User: The target is a UspA domain-containing protein from Eubacteriales, possibly just one domain of it.

Target sequence: MSKNNKAPCVMVCVTPQQSCRRLIEAGARIAKEENLPLAVISVFKEKNGFNANEGGALENLFECAKKVDANMNIYFNDSPALVVAVSAKKNNASTLVTGFPAEGSSGFIARIHEILPELPITMVDNESSEYKIIPVDKQELDKAKNLNTSSVH

Starting minibinder: NDVVVRPGDYILVIVRKVGGIYVVRASVVDEEDNPRPMELNASARTMADIINKLRRKLKPYGAPLVIRLVHPGSEDAQ

Predicted structure:
């Protein structure tokens, strides 16, 4: 048995700059419905220092995660979508829960979907409405490949 | 024993708060998630201070850093 046997989880990606309680609570609800553990992650840029405001905001996020019995993983990388995608694959995430993108920031979610087209993504807005990016299944990917092959002739 | 960091390894630091103080335990974790203990002495009273200490102390190893914040309840379930 050389196959990855990591148990599936629901993964929530949060940032410290806004109240992310709705994201963690939405993730906890989904995890409970799927009978899966909840993983909470946050990705920070690799800047020089971590100031007091960032520390305080992270403490607030950690307190939110405590209320749903979730630990938090913190990463430092200037490519946050790549880190989230790699972490989701490594931890066998069944779905990713994240905030609805602010203007100018939709590239994060689009990038994750490009890397992991089979991963369902649930976006939660400030009113707790949920929007889903539908995963691309294997059959549809194979169909697209066949069309490209036919056009080579 | 000195710990060896190999390509593909990452450093995992578990952080918990005990009596108002952030304390840590570090491991080097391979690509199959097998941890090996790593000696690391660090504590701080604030999140910013412990994060900055960890990043400074672990930068020379050149491996990715994962900080896992663990709440006390996850270990008191029984």
């Amino acid at each position: 048995m050389s196959k990855n046997n990591k148990a599936p989880c629901v993964m929530v990606c949060v940032t410290p700059q806004q109240s992310c309680r709705r994201l963690i609570e939405a993730g906890a609800r989904i995890a409970k419905e799927e009978n899966l553990p909840l993983a909470v992650i946050s990705v920070f840029k690799e800047k020089n220092g971590f100031n007091a405001n960032e520390g305080g905001a992270l403490e607030n996020l950690f307190e939110c995660a405590k209320k749903v019995d979730a630990n938090m993983n913190i990463y430092f990388n200037d490519s946050p979508a790549l880190v989230v995608a790699v972490s989701a694959k490594k931890n066998n995430a069944s779905t990713l829960v994240t905030g609805f993108p602010a203007e100018g920031s939709s590239g994060f979610i689009a990038r994750i979907h490009e890397i992991l087209p089979e991963l369902p993504i649930t976006m939660v807005d400030n009113e707790s409405s949920e929007y889903k990016i539908i995963p691309v299944d294997k059959q549809e990917l194979d169909k697209a490949k066949n069309l490209n092959t036919s056009s080579v002739h | 024993n000195d710990v060896v960091v190999r390509p593909g390894d990452y450093i995992l630091v578990i952080v918990r708060k005990v009596g108002g103080i952030y304390v840590v335990r570090a491991s080097v974790v391979d690509e199959e998630d097998n941890p090996r203990p790593m000696e690391l002495n660090a504590s701080a009273r604030t999140m910013a201070d412990i994060i900055n200490k960890l990043r400074r102390k672990l930068k020379p190893y050149g491996a990715p850093l994962v900080i896992r914040l663990v709440h006390p309840g996850s270990e008191d379930a029984q």

Advisor: All structures and changes in binding here are computed, and none is confirmed by measurement.

User: Which direction does binding move with I67Y/L69A?

Advisor: Sharply downward, the predictions say. Both positions lie on the binder's fourth strand, which stays paired with the target's backbone. Tyr67 keeps target Phe76 but loses side-chain contact with Ile74, while Ala69 no longer reaches target Leu58 or Ile74. Poorer hydrophobic packing is the likely cost, from either edit or both.

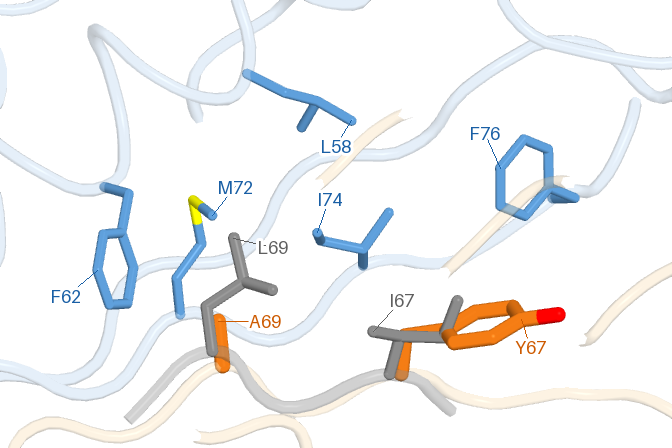
I67Y/L69A, with old side chains gray, new ones orange, and target Leu58, Phe62, Met72, Ile74 and Phe76 blue. Only one of the repeated predictions is pictured each time, with dashes for its possible hydrogen bonds; the text goes by what most predictions agree on, which may be fewer bonds.

User: Tell me if S74N compromises binding.

Advisor: No, predicted binding is intact. This binder loop residue goes from grazing target Asn71 to grazing Asp69 and Ala70, so little is at stake. The starting design stays.

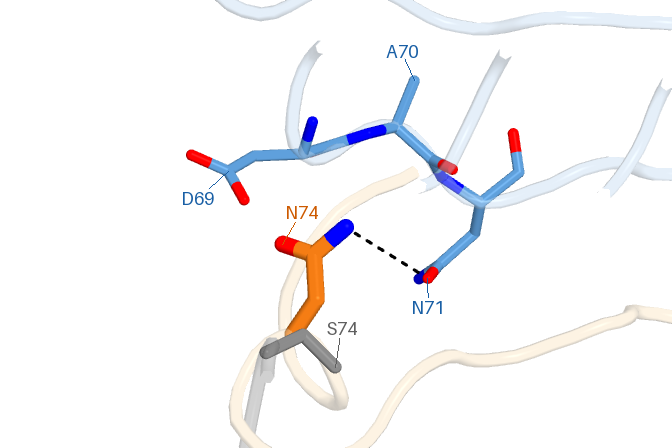
S74N beside target Asp69, Ala70 and Asn71.

User: Would the binder bind better or worse after E32D?

Advisor: Neither, it is predicted to be similar. The shorter loop side chain keeps its charge, and neither version holds a steady target contact. The edit is dropped.

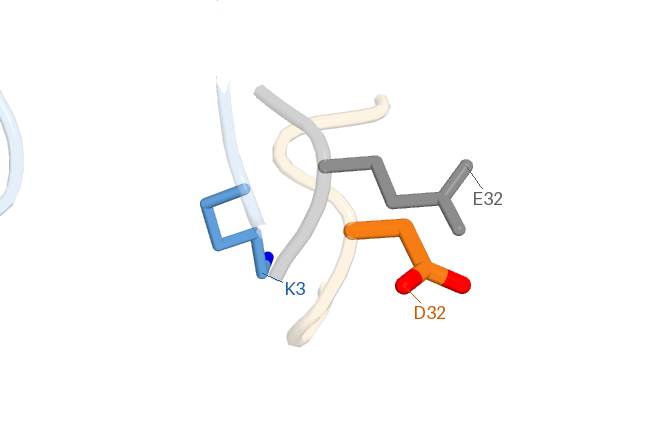
E32D with target Lys3.

User: Which way does D33W/I51L move binding?

Advisor: Far downward in the model, and the binder shifts position. Asp33, on its third strand, gives up salt bridges to target Lys6 and Lys90, with Trp33 landing on Val152. Helix position 51 leaves target Phe50, Leu58 and Phe76 for Phe100, Pro101 and Met123. This round cannot separate the two edits.

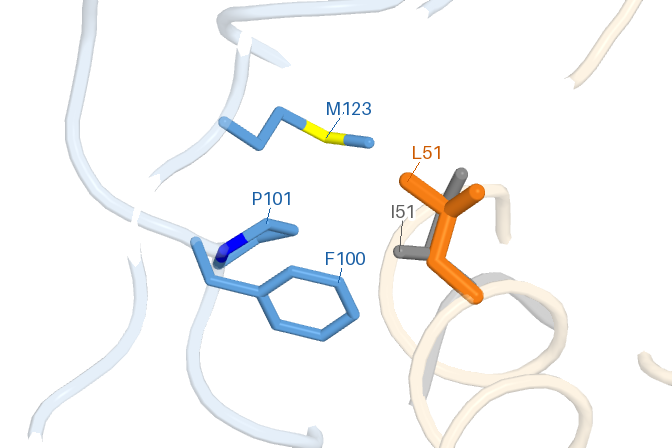
I51L with target Phe100, Pro101 and Met123, the old binder overlaid on the new pose.

User: Does L58A compromise binding?

Advisor: It doesn't; it is predicted to strengthen it. Neither leucine nor alanine at this binder helix position touches the target steadily. Binder Leu65 gains contact with target Phe76, so the effect may be indirect. L58A is carried forward in the best design so far.

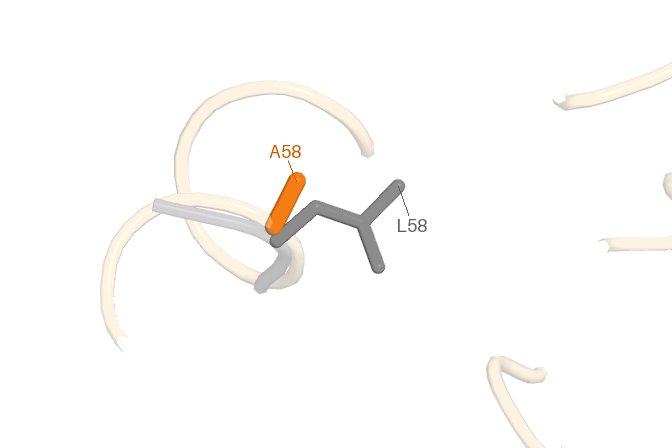
L58A, with no target residue near enough to draw.

User: Would the binder fare better or worse after R55S/H71M?

Advisor: Much worse, by prediction. On the binder's helix, Arg55 hydrogen-bonds to the backbone of target Lys47 and lies against Phe76; the short serine does neither. In the loop, Met71 still touches target Lys66 and Asp69 but lacks the hydrogen bonds His71 makes to Asp69 and Asn71. Either loss could matter.

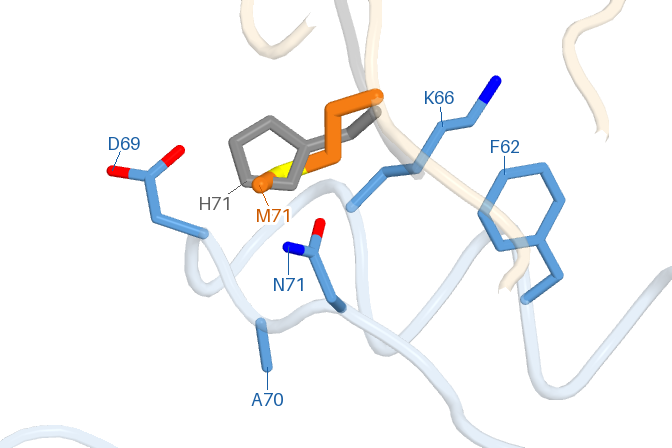
H71M among target Phe62, Lys66, Asp69, Ala70 and Asn71.

User: Where does binding go with Y10R?

Advisor: Downward, in the calculation. Tyr10, on the binder's first strand, only brushes target Lys90. Arginine puts a positive charge near that lysine, and the two probably repel.

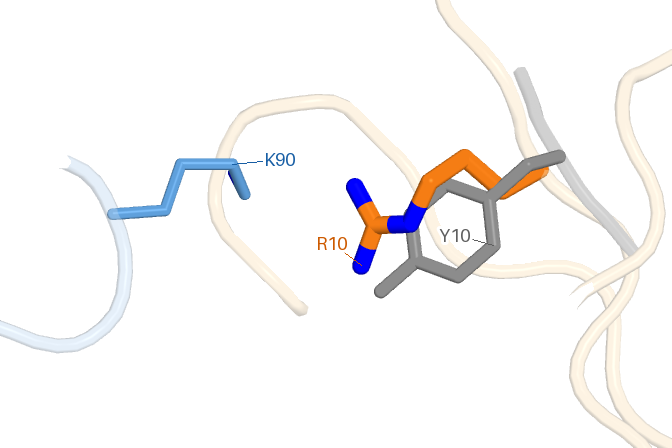
Y10R beside target Lys90.

User: Tell me whether I67A/R68Q compromises binding.

Advisor: Yes, predicted binding is badly compromised. Ala67 keeps the binder strand's backbone bond but loses packing against target Ile74 and Phe76. Gln68 preserves arginine's contacts with target Asn73, so suspicion falls on the alanine, though neither edit is tested alone.

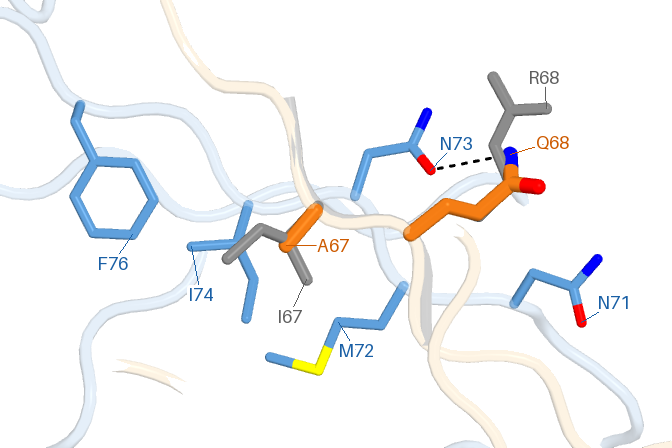
I67A/R68Q with target Asn71, Met72, Asn73, Ile74 and Phe76.

User: Would the binder bind better or worse with D2N?

Advisor: Neither, it is expected to be similar. The edit removes a charge near the binder's N-terminus, where there is no lasting target contact before or after. It isn't kept.

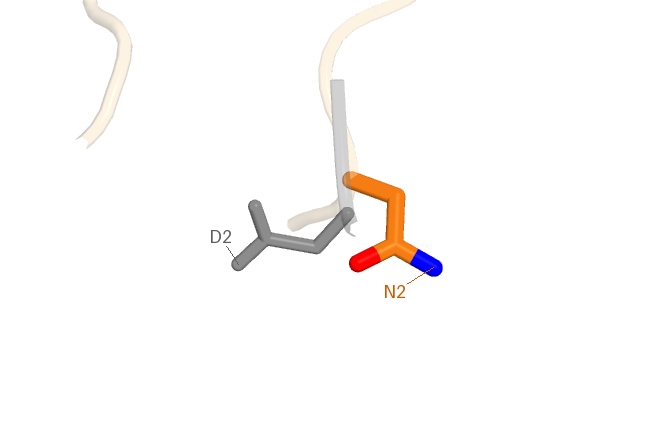
D2N, with no target residue in drawing range.

User: In which direction does I51F/L69K take binding?

Advisor: Steeply downward in the model, which finds no reliable placement for the binder. Its Ile51 normally meets target Phe50, Leu58 and Phe76, and its Leu69 meets Leu58, Phe62, Met72 and Ile74. Phenylalanine may crowd this nonpolar surface, and lysine would bring a charge into it, but both explanations are inferences.

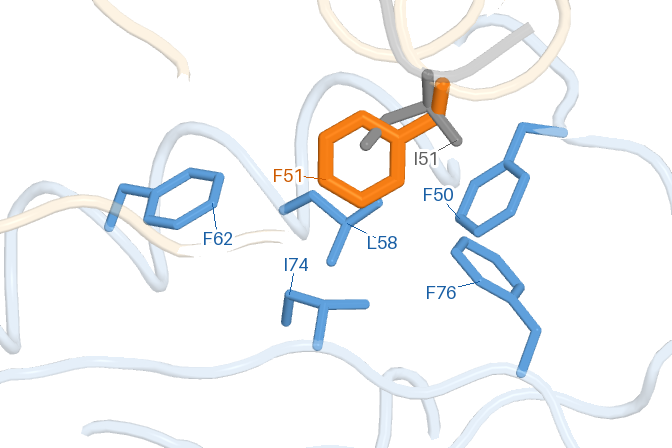
I51F with target Phe50, Leu58, Phe62, Ile74 and Phe76.

User: Is binding compromised by M47K/V70F?

Advisor: Yes, severely in the prediction, again without a trustworthy pose. The binder's helix residue Met47 rests against target Gly55, Leu58 and Glu59, and its loop residue Val70 against Asn71. Added charge at the first or bulk at the second could be responsible.

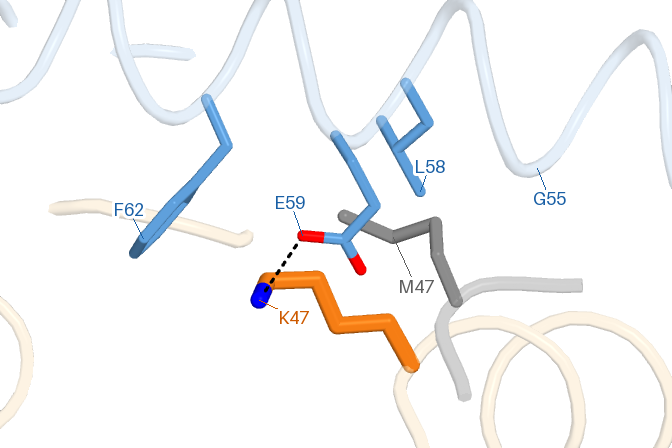
M47K with target Gly55, Leu58, Glu59 and Phe62.

User: Would the binder do better or worse with D33W alone?

Advisor: Worse, according to the model. Trp33 lies against target Lys6 and Lys90, but apparently cannot make up for the aspartate's salt bridge to Lys90. The drop is smaller than with D33W/I51L, hinting that I51L adds harm, although that round also lacks L58A.

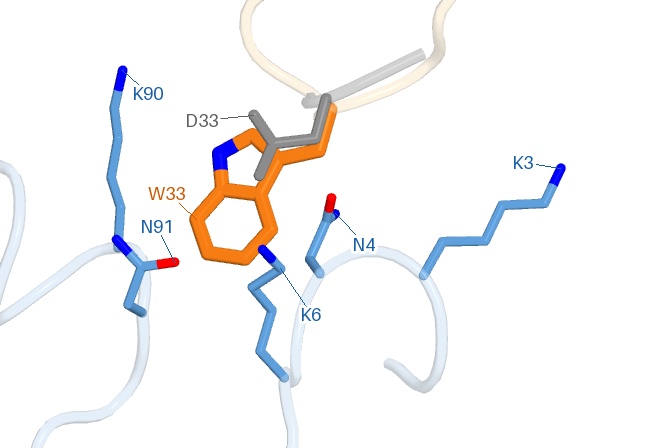
D33W with target Lys3, Asn4, Lys6, Lys90 and Asn91.

User: Which direction does binding move with L69N?

Advisor: Far downward, as computed. Binder Asn69 keeps the backbone bond to target Met72 and still touches Phe62, but loses packing against Leu58, Met72 and Ile74. Asparagine is close to leucine in size yet polar, so this single edit suggests the site needs a sizeable hydrophobic side chain. That also fits the rounds with alanine and lysine here.

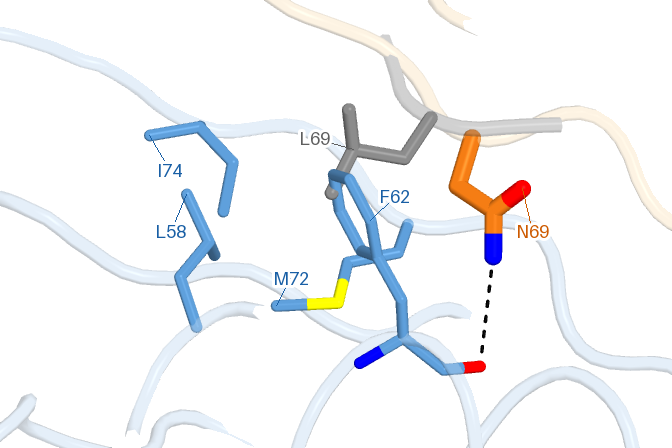
L69N among target Leu58, Phe62, Met72 and Ile74.

User: Tell me if N52L/I67E compromises binding.

Advisor: Yes, the predicted loss is large. On the binder's helix, Leu52 still touches target Phe50 but cannot hydrogen-bond to its backbone as asparagine does. Glu67 loses target Phe76 and sets a charge beside nonpolar Ile74. Both changes plausibly contribute.

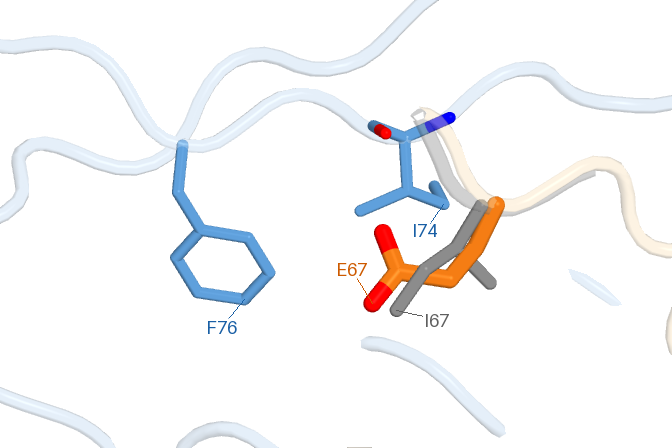
I67E beside target Ile74 and Phe76.

User: Better or worse after M47H?

Advisor: Worse, the model indicates. Binder His47 gains a hydrogen bond to target Glu59 and touches Phe62, but leaves Gly55. Elsewhere, binder Asn52 and Ile67 lose packing against target Phe50 and Ile74. Flexible methionine may seat the helix better than a rigid, polar ring.

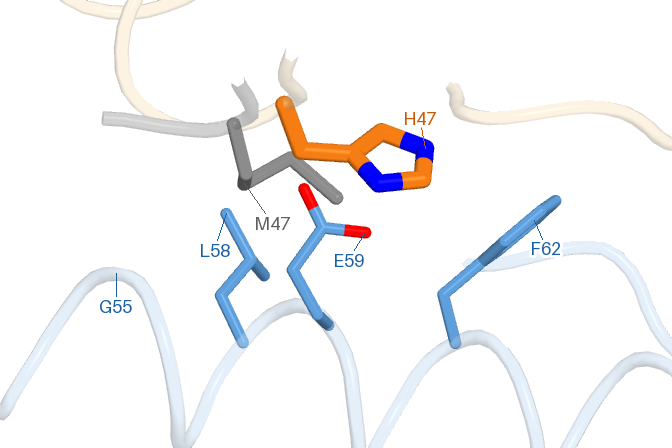
M47H with target Gly55, Leu58, Glu59 and Phe62.

User: Which way does binding go with K17E/D76E?

Advisor: Upward, in the prediction. On the binder's first strand, Lys17 has no steady partner, whereas Glu17 forms a salt bridge with target Lys66, despite sitting near the like-charged Glu63. In the binder's loop, Asp76 only skims target Asn71, and the longer Glu76 hydrogen-bonds to it. Either could supply the gain, and both join L58A in the best design so far.

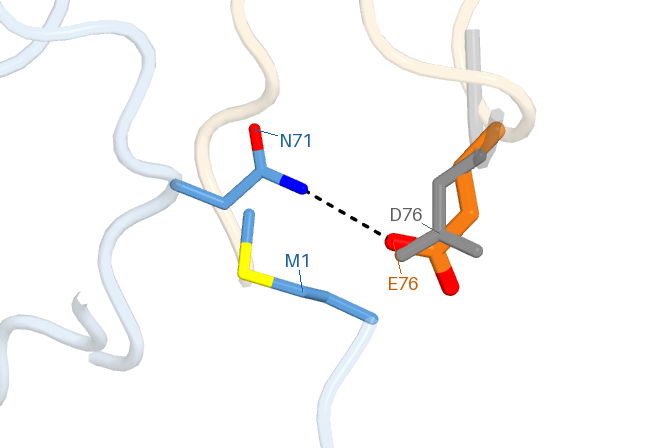
D76E with target Met1 and Asn71.

User: Does N52S/R55E compromise binding?

Advisor: Yes, heavily, as modelled. Ser52 hardly reaches target Phe50 and loses the hydrogen bond to its backbone. Glu55 still touches target Phe76 but cannot donate arginine's hydrogen bond to the Lys47 backbone. The binder's helix thus loses two ties to the same target loop, which probably explains the drop.

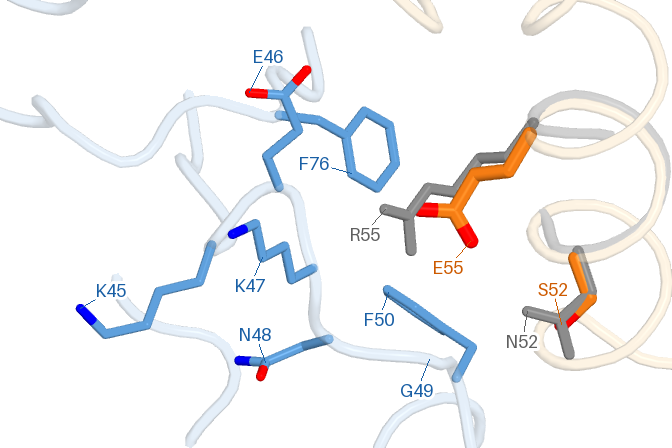
N52S/R55E with the target loop from Lys45 to Phe50, and target Phe76.

User: Would the binder bind better or worse after R68K/S74A?

Advisor: Much worse, the predictions suggest. Binder Lys68 keeps the positive charge but leaves target Asn73, arginine's hydrogen-bond partner, for Asn71. Ala74 lacks the hydroxyl of Ser74, which in this design bonds to target Asn71, and binder Glu76 loses its bond there too. A polar network seems to unravel, with neither edit singled out.

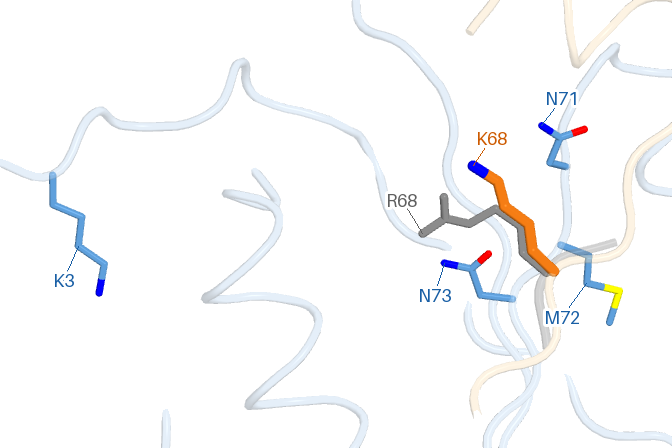
R68K with target Lys3, Asn71, Met72 and Asn73.

User: Which design is best overall, and what does this target want?

Advisor: The best carries K17E/L58A/D76E. It is predicted to bind far better than the start, with a confidently modelled interface.

Final sequence: NDVVVRPGDYILVIVREVGGIYVVRASVVDEEDNPRPMELNASARTMADIINKLRRKAKPYGAPLVIRLVHPGSEEAQ

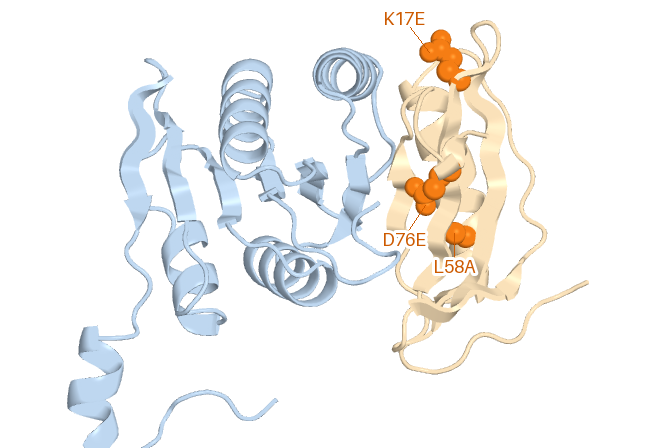
The final complex, with the target pale blue, the binder pale orange and the changed side chains as orange spheres.

The predictions favor a binder strand paired with target Met72 and Ile74, plus nonpolar side chains covering target Phe50, Leu58, Phe62, Ile74 and Phe76. Binder Leu69 and Met47 have support from single edits, and Ile51 and Ile67 only from paired ones.

Around that core, they favor hydrogen-bonding side chains: binder Asn52 and Arg55 for the backbone of target Phe50 and Lys47, Arg68 for Asn73, and His71, Ser74 and Glu76 for the loop at Asp69 to Asn71. Binder Glu17 suits target Lys66, although these preferences all rest on paired edits. Away from the interface, they favor alanine over leucine at binder position 58.

They argue against small, polar or charged replacements in the hydrophobic core, removing those hydrogen-bond donors, swapping binder Asp33 for tryptophan, and placing a positive charge near target Lys90.